Researcher: The target is a phage tail assembly chaperone from Pseudomonas aeruginosa: MFFYCPKTGGFYSPDIHGEQMPEPSELWPLTDEEYEELLDAQSQGLLIVASEDGKPLASAPPPLEGEALATLERNWRDRQLDTTDALVARHRDELEVGSTTLSTEQYQALQAYRRQLRDWPETGEFPLAEHRPVAPDWLDALFADGVL

The starting minibinder is: MSLESIIQLVLPDGRMLIFLAFAGYEGVIRVQDGDGVSVAPVPDGVEDIDDLLRFLEENVDIDPEEAELIRKFYRNPLERFIALLRRLRRR

Modelled complex:
């Protein structure tokens, strides 16, 4: 059996929280059906917000915009740089022994891609994911083959 | 860019875990601890609730007792969340 706490925005159950339940006056009791409906709403991307009386209501979230969207897109960009760092390091090591896994053209394309990634937050298309820098088409195959 | 799923749960110690899925991004776990907030990306290797709980134990500082409570009370919504993440990553 679950209870909604408007103060925290969380759901609480005696079976989970025991004596650490919020004060009864801070709780909105839920039937099992009401709780399941709220969980289903969350699984569809709706936020649970409190009414003025403290009743939990499913509401459409505001569009993901501004700093939140930019933060997610920077995290994606940083991961692309992190995952390709090993290729750069490997190519540099291989040059010292005279035989490289990547061709000169592939390495140049990789470095051009990484430069686009570094510049991505400064473009006018940022943070729109459909306009991301495009990776070289051979890059995914190389990861799948375990070359990294 | 839209929120596809949000699952939230409160740990016995009062921390709130918020699992977020967005089209075109990795899944994210936001941890709220009073005024403190931290964020951990969900790795691609998380394929079921067992993988998720192991990740939580290693990266979110939950103990095995808390992990078992999550498994007992939140399995179904979290399995649906994981399945959704796997589908979104293929896009």
């Amino acid at each position: 059996m679950f209870f909604y706490c408007p103060k925290t925005g969380g759901f609480y159950s005696p079976d989970i929280h025991g004596e650490q339940m919020p004060e009864p006056s801070e709780l909105w009791p839920l039937t099992d059906e009401e709780y399941e409906e709220l969980l289903d709403a969350q699984s569809q991307g709706l936020l649970i917000v409190a009414s003025e009386d403290g009743k939990p209501l499913a509401s459409a979230p505001p569009p993901l915009e501004g700093e939140a969207l930019a933060t997610l897109e920077r995290n994606w960009r940083d991961r692309q740089l992190d995952t390709t760092d090993a290729l750069v390091a490997r190519h540099r090591d291989e040059l010292e022994v005279g035989s490289t896994t990547l061709s000169t053209e592939q390495y140049q394309a990789l470095q051009a891609y990484r430069r686009q990634l570094r510049d991505w937050p400064e473009t006018g298309e940022f943070p729109l994911a459909e306009h991301r820098p495009v990776a070289p088409d051979w890059l995914d195959a190389l990861f799948a083959d375990g070359v990294l | 860019m839209s929120l596809e799923s949000i699952i939230q749960l409160v740990l016995p110690d009062g921390r709130m875990l918020i699992f977020l899925a967005f089209a075109g991004y990795e899944g994210v776990i936001r941890v709220q601890d009073g005024d403190g907030v931290s964020v951990a990306p969900v790795p691609d290797g998380v394929e079921d609730i067992d993988d998720l709980l192991r990740f939580l134990e290693e990266n979110v500082d939950i103990d095995p007792e808390e992990a078992e409570l999550i498994r007992k009370f939140y399995r179904n919504p979290l399995e649906r969340f994981i399945a959704l993440l796997r589908r979104l990553r293929r896009r």

Modeller: All structures and binding outcomes here are computed predictions, not measurements.

Researcher: What follows from changing the binder's Met1 to Tyr and Glu4 to His?

Modeller: Reduced predicted binding. Met1 rests against target Leu69, and Glu4, in the first strand, shares a backbone hydrogen bond with target Gly45. The variant cannot be placed reliably, so the cause is unclear.

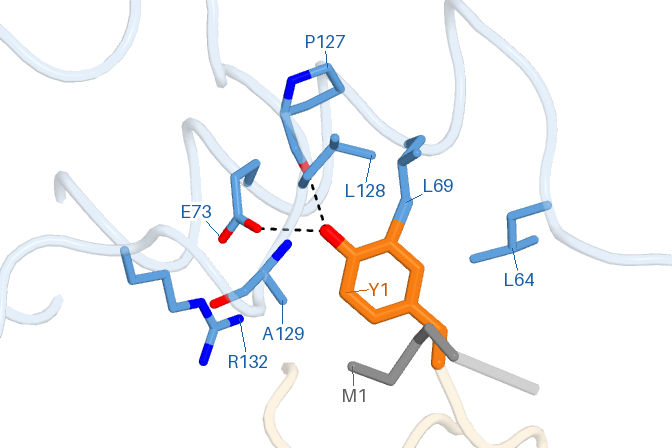
Met1 to Tyr near target Leu64 and Leu69, with the old side chain gray, the new orange and target residues blue. Only one of the repeated predictions is pictured each time, with dashes for its possible hydrogen bonds; the description keeps to bonds found in a majority of the models.

Researcher: Does Pro12 to Leu with Tyr74 to Val outperform the starting design?

Modeller: No, it is predicted to do far worse. Loop residue Pro12 and helix residue Tyr74 both cover target Ile16, with Tyr74 also reaching target Phe2. No dependable binding arrangement emerges, perhaps because this hydrophobic fit is disrupted.

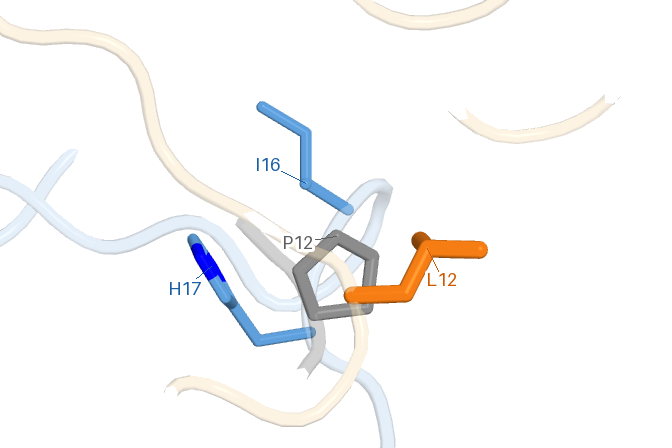
Pro12 to Leu, overlaid on the earlier pose, with target Ile16 and His17.

Researcher: What do Leu20 to Phe and Val28 to Tyr do to affinity?

Modeller: They raise predicted affinity, and both carry forward. Val28, in the third strand, only grazes target Leu72, whereas the larger tyrosine packs against it. Binder Ser5 also gains a hydrogen bond to target Ser43's backbone. Position 20 makes no consistent contact either way, but could contribute indirectly.

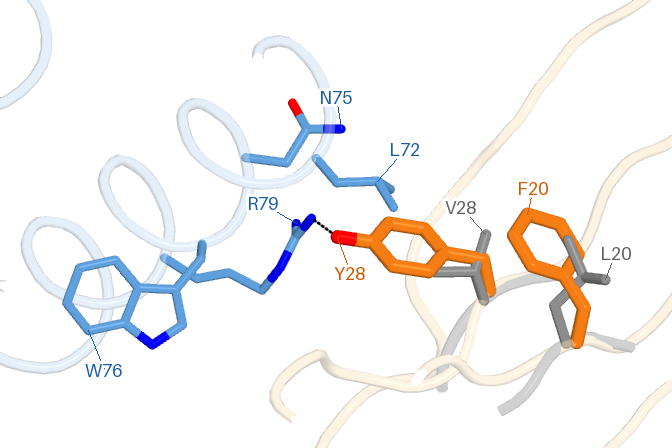
Val28 to Tyr and Leu20 to Phe, with target Leu72 and Trp76.

Researcher: How does Gln8 to Val with Val10 to Leu compare with the best design so far?

Modeller: It probably falls far short, with no reliable pose predicted. In the first strand, Gln8 hydrogen-bonds to the target's Gly9 backbone and Gln42, which valine's side chain cannot do. Val10 fits against target Gly10, Tyr12 and His17, where leucine may be too bulky.

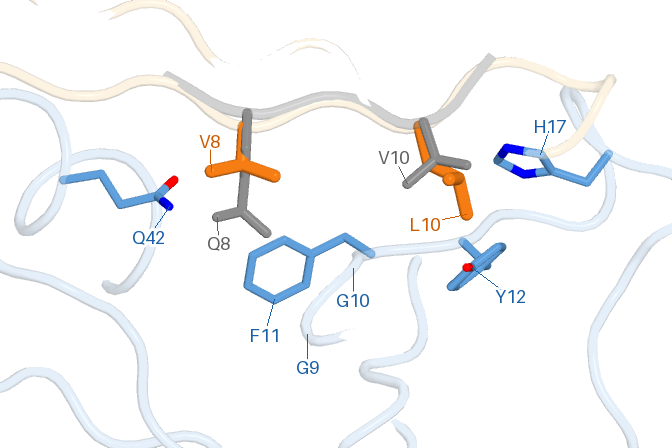
Gln8 to Val and Val10 to Leu, overlaid on the earlier pose, with target Gly9, Tyr12 and Gln42.

Researcher: Summarise the effect of Gln8 to Arg with Tyr25 to Phe.

Modeller: Weaker predicted binding. Arg8 loses glutamine's hydrogen bonds. Loop residue 25 still packs against target Leu69, Leu72, Glu73 and Trp76, but without its hydroxyl no longer hydrogen-bonds to that glutamate. Either loss could matter.

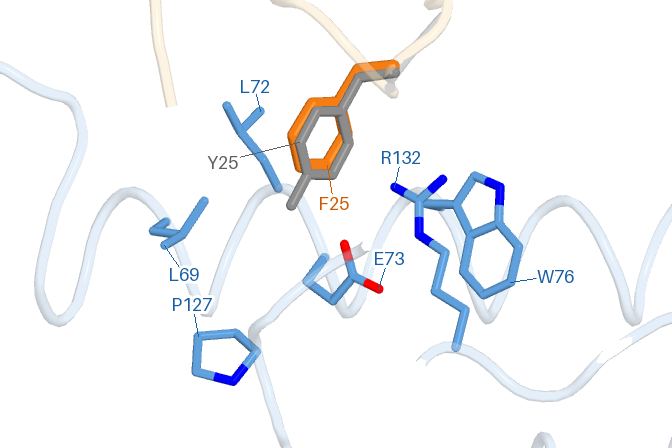
Tyr25 to Phe, with target Leu69, Leu72, Glu73 and Trp76.

Researcher: Is Val10 to Gly with Arg91 to Met an improvement?

Modeller: No, predicted binding is far worse. Gly10 loses valine's packing and the backbone hydrogen bond to target His17, and the binder shifts. Terminal residue 91 has no stable contact in either form, making position 10 the likelier cause.

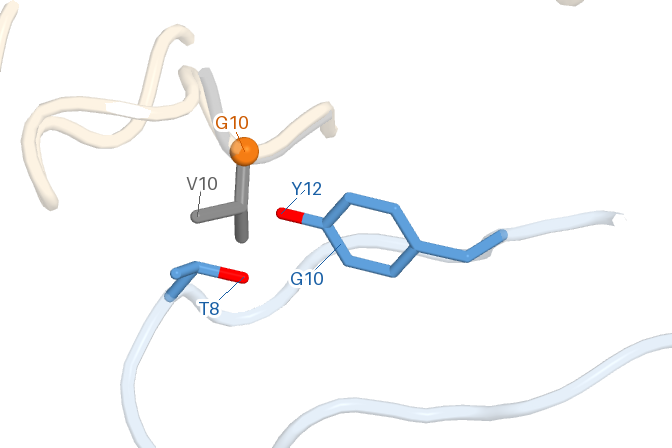
Val10 to Gly, with the old binder overlaid on the new pose, near target Thr8, Gly10 and Tyr12.

Researcher: What happens to affinity with Gln8 to Lys and Glu26 to Trp?

Modeller: It is predicted to fall. Lys8 makes neither of glutamine's hydrogen bonds. Loop residue 26 still touches target Arg79, but neutral tryptophan cannot keep the salt bridge.

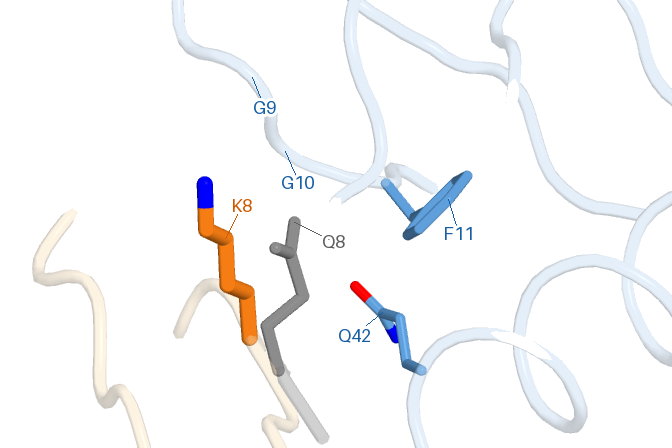
Gln8 to Lys, with target Gly9 and Gln42.

Researcher: Evaluate Phe73 to Tyr with Arg91 to His.

Modeller: It probably matches the best design so far. Either ring at helix position 73 lies against target Asp15 and Ile16, so the hydroxyl seems to add little. His91 merely brushes target Asp140.

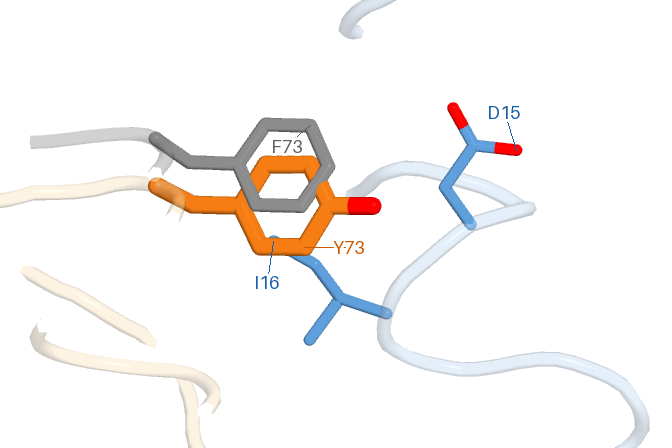
Phe73 to Tyr, with target Asp15 and Ile16.

Researcher: What is the consequence of Ser5 to Gly with Ile7 to Leu?

Modeller: Essentially unaltered predicted binding. Both strand positions lose their hold on target Ser43, and binder Glu4 loses its backbone hydrogen bond. The contacts do not explain why this costs so little.

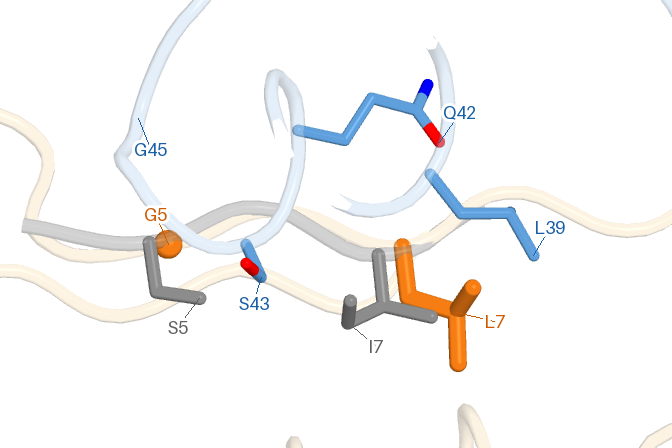
Ser5 to Gly and Ile7 to Leu, with target Gln42 and Ser43.

Researcher: Does Glu4 to Met with Pro12 to Gly beat the best design so far?

Modeller: No, it is expected to underperform. The backbone bond to target Gly45 and the packing against target Ile16 both disappear, and the binder moves. Glycine may loosen a loop that proline stiffens.

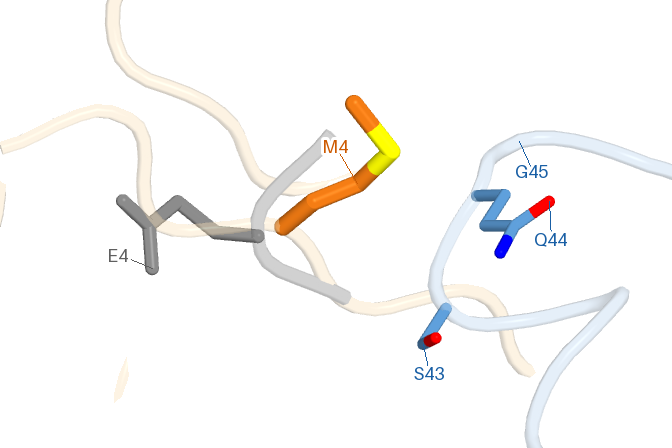
Glu4 to Met, with the old binder overlaid on the new pose, near target Ser43 and Gly45.

Researcher: How does affinity respond to Glu4 to Asp with Phe73 to Tyr?

Modeller: Modelled affinity drops. Tyr73 keeps the ring's contacts, while Asp4 loses the backbone bond to target Gly45. Since Tyr73 is tolerated in another variant, suspicion falls on aspartate, which generally suits strands poorly.

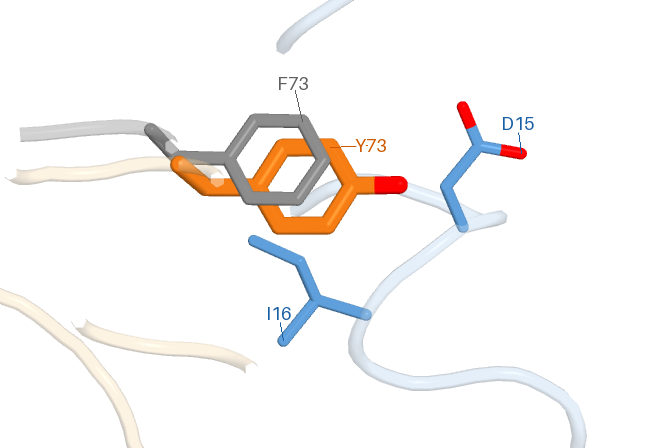
Phe73 to Tyr beside target Asp15 and Ile16.

Researcher: Assess Glu26 to Arg with Tyr74 to Glu.

Modeller: It probably underperforms. Arg26 puts a positive charge beside target Arg79, replacing a salt bridge with likely repulsion. Glu74 gives up the packing against target Phe2 and Ile16, and the binder repositions.

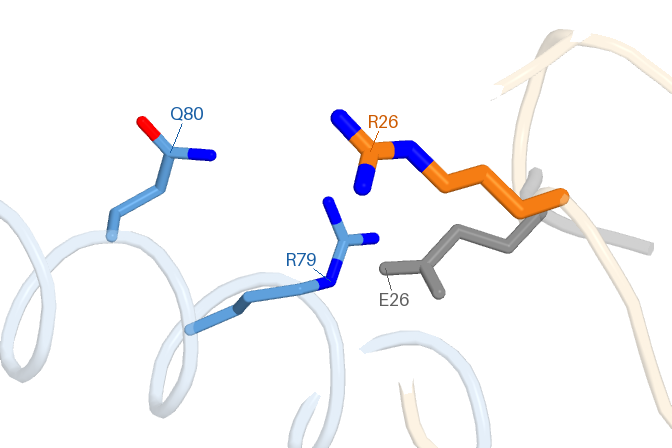
Glu26 to Arg, with target Arg79 and Gln80.

Researcher: Sum up Glu4 to Met with Leu11 to Glu.

Modeller: Greatly reduced predicted binding, without a trustworthy pose. Beforehand, Glu4 bonds to target Gly45's backbone and Leu11 only skims target His17. A charge at position 11 might unsettle the strand, but the contacts cannot establish that.

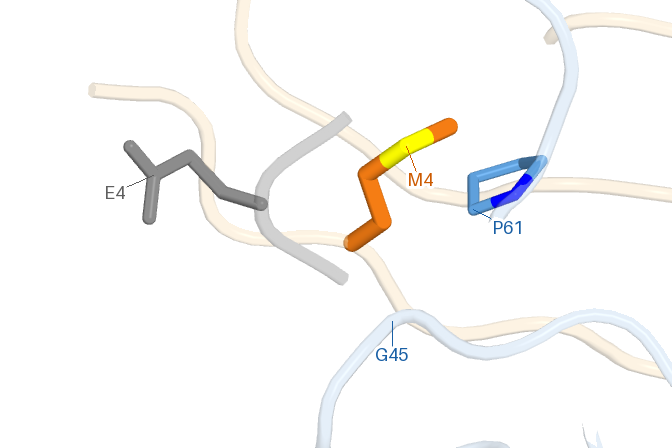
Glu4 to Met, with target Gly45 and Pro61.

Researcher: Does Gln8 to Asn with Pro12 to Leu come out ahead?

Modeller: No, it is predicted to fall far behind. Asparagine keeps the amide but loses both hydrogen bonds, plausibly through shorter reach. Leu12, though hydrophobic, does not retain proline's contact with target Ile16.

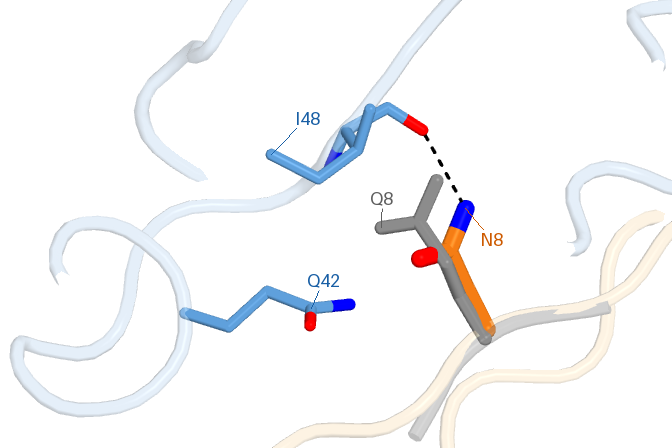
Gln8 to Asn, with the old binder overlaid on the new pose, near target Gln42 and Ile48.

Researcher: What do Ser5 to Gly and Phe22 to Tyr do to affinity?

Modeller: They raise predicted affinity, and both are kept. Gly5 loses the hydrogen bond to target Ser43, while loop residue Tyr22 covers target Leu64 and Leu72 just as phenylalanine does. These contacts leave the gain unexplained.

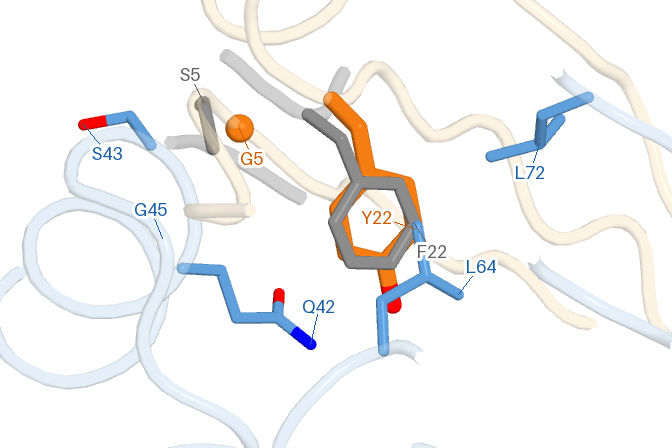
Ser5 to Gly and Phe22 to Tyr, with target Ser43, Leu64 and Leu72.

Researcher: Weigh Phe73 to Val with Arg89 to Gly against the best design so far.

Modeller: It probably does worse. Val73 still meets target Ile16 but trades target Asp15 for Phe2, and position 89 has no lasting contact either way. Losing the ring could matter, as could weakening the helix that holds both positions.

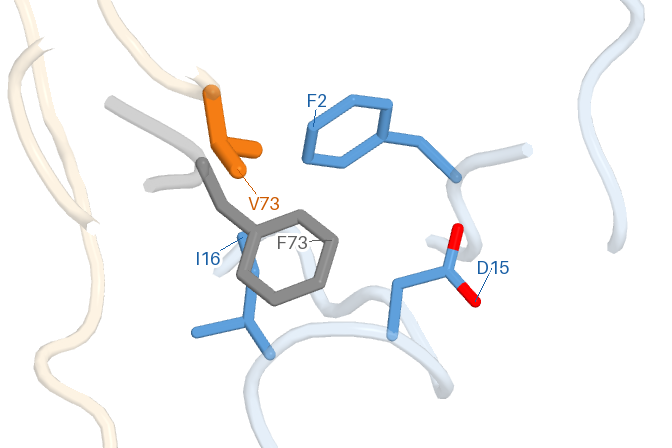
Phe73 to Val, with target Phe2, Asp15 and Ile16.

Researcher: Summarise Ile6 to Thr with Arg30 to Val.

Modeller: Enhanced predicted binding, so both carry forward. Thr6 keeps the backbone bond to target Gln42 but loses contact with target Leu47, and binder Gln8's hydrogen bond to that glutamine, absent in the preceding best, returns. Position 30 has no regular target contact before or after. Valine may stabilise the third strand, but neither substitution is isolated.

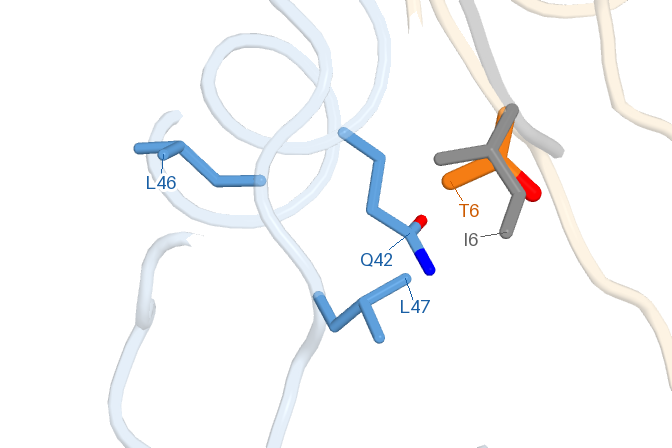
Ile6 to Thr, with target Gln42 and Leu47.

Researcher: Does Leu3 to Pro with Met16 to Lys improve on that?

Modeller: No, predicted binding is far weaker. Pro3 keeps the loop's contacts with target Gly45 and Pro61 but loses target Leu47. Lys16, in the second strand, gains a hydrogen bond to target Gly9's backbone, while binder Gln8 loses its bond to target Gln42. New hydrogen bonds, including some from Thr6, apparently cannot offset the losses.

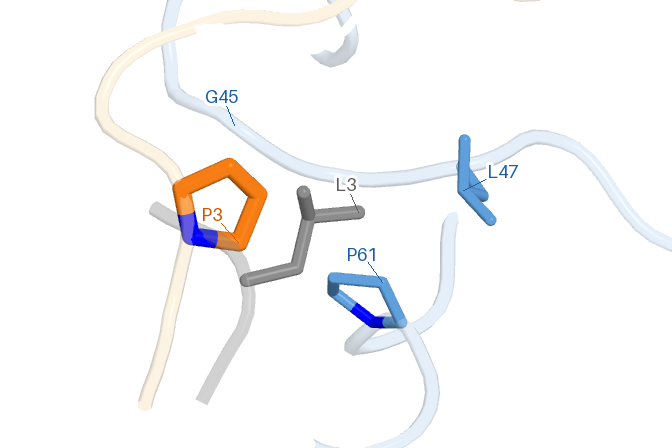
Leu3 to Pro, with target Gly45, Leu47 and Pro61.

Researcher: Which design is best overall?

Modeller: The one combining Ser5 to Gly, Ile6 to Thr, Leu20 to Phe, Phe22 to Tyr, Val28 to Tyr and Arg30 to Val. It has a confidently modelled interface and is predicted to bind far better than the start: MSLEGTIQLVLPDGRMLIFFAYAGYEGYIVVQDGDGVSVAPVPDGVEDIDDLLRFLEENVDIDPEEAELIRKFYRNPLERFIALLRRLRRR

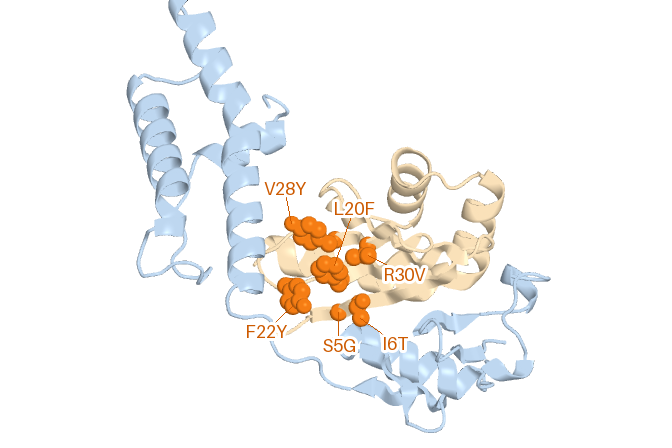
The final complex, with the target pale blue, the binder pale orange and changed side chains as orange spheres.

Researcher: What does this target want from a binder?

Modeller: Paired substitutions make individual roles tentative. Along the binder's first strand and flanking loops, the predictions favor Leu3 against target Leu47, a backbone bond from position 6 to target Gln42, and glutamine's long, neutral amide at 8. Compact Val10 suits target Tyr12 and His17, and Pro12 suits target Ile16.

They also favor two aromatic groups: tyrosines at 22, 25 and 28 around target Leu72, with Tyr25 hydrogen-bonding to target Glu73, and rings at 73 and 74 over target Ile16. Binder Glu26 supplies a negative partner for target Arg79.

They argue against replacing the binder's Glu4, Gln8, Val10 or Pro12, even with similar residues, removing the rings at 73 or 74, neutralising or reversing the charge at 26, and pairing proline at 3 with lysine at 16.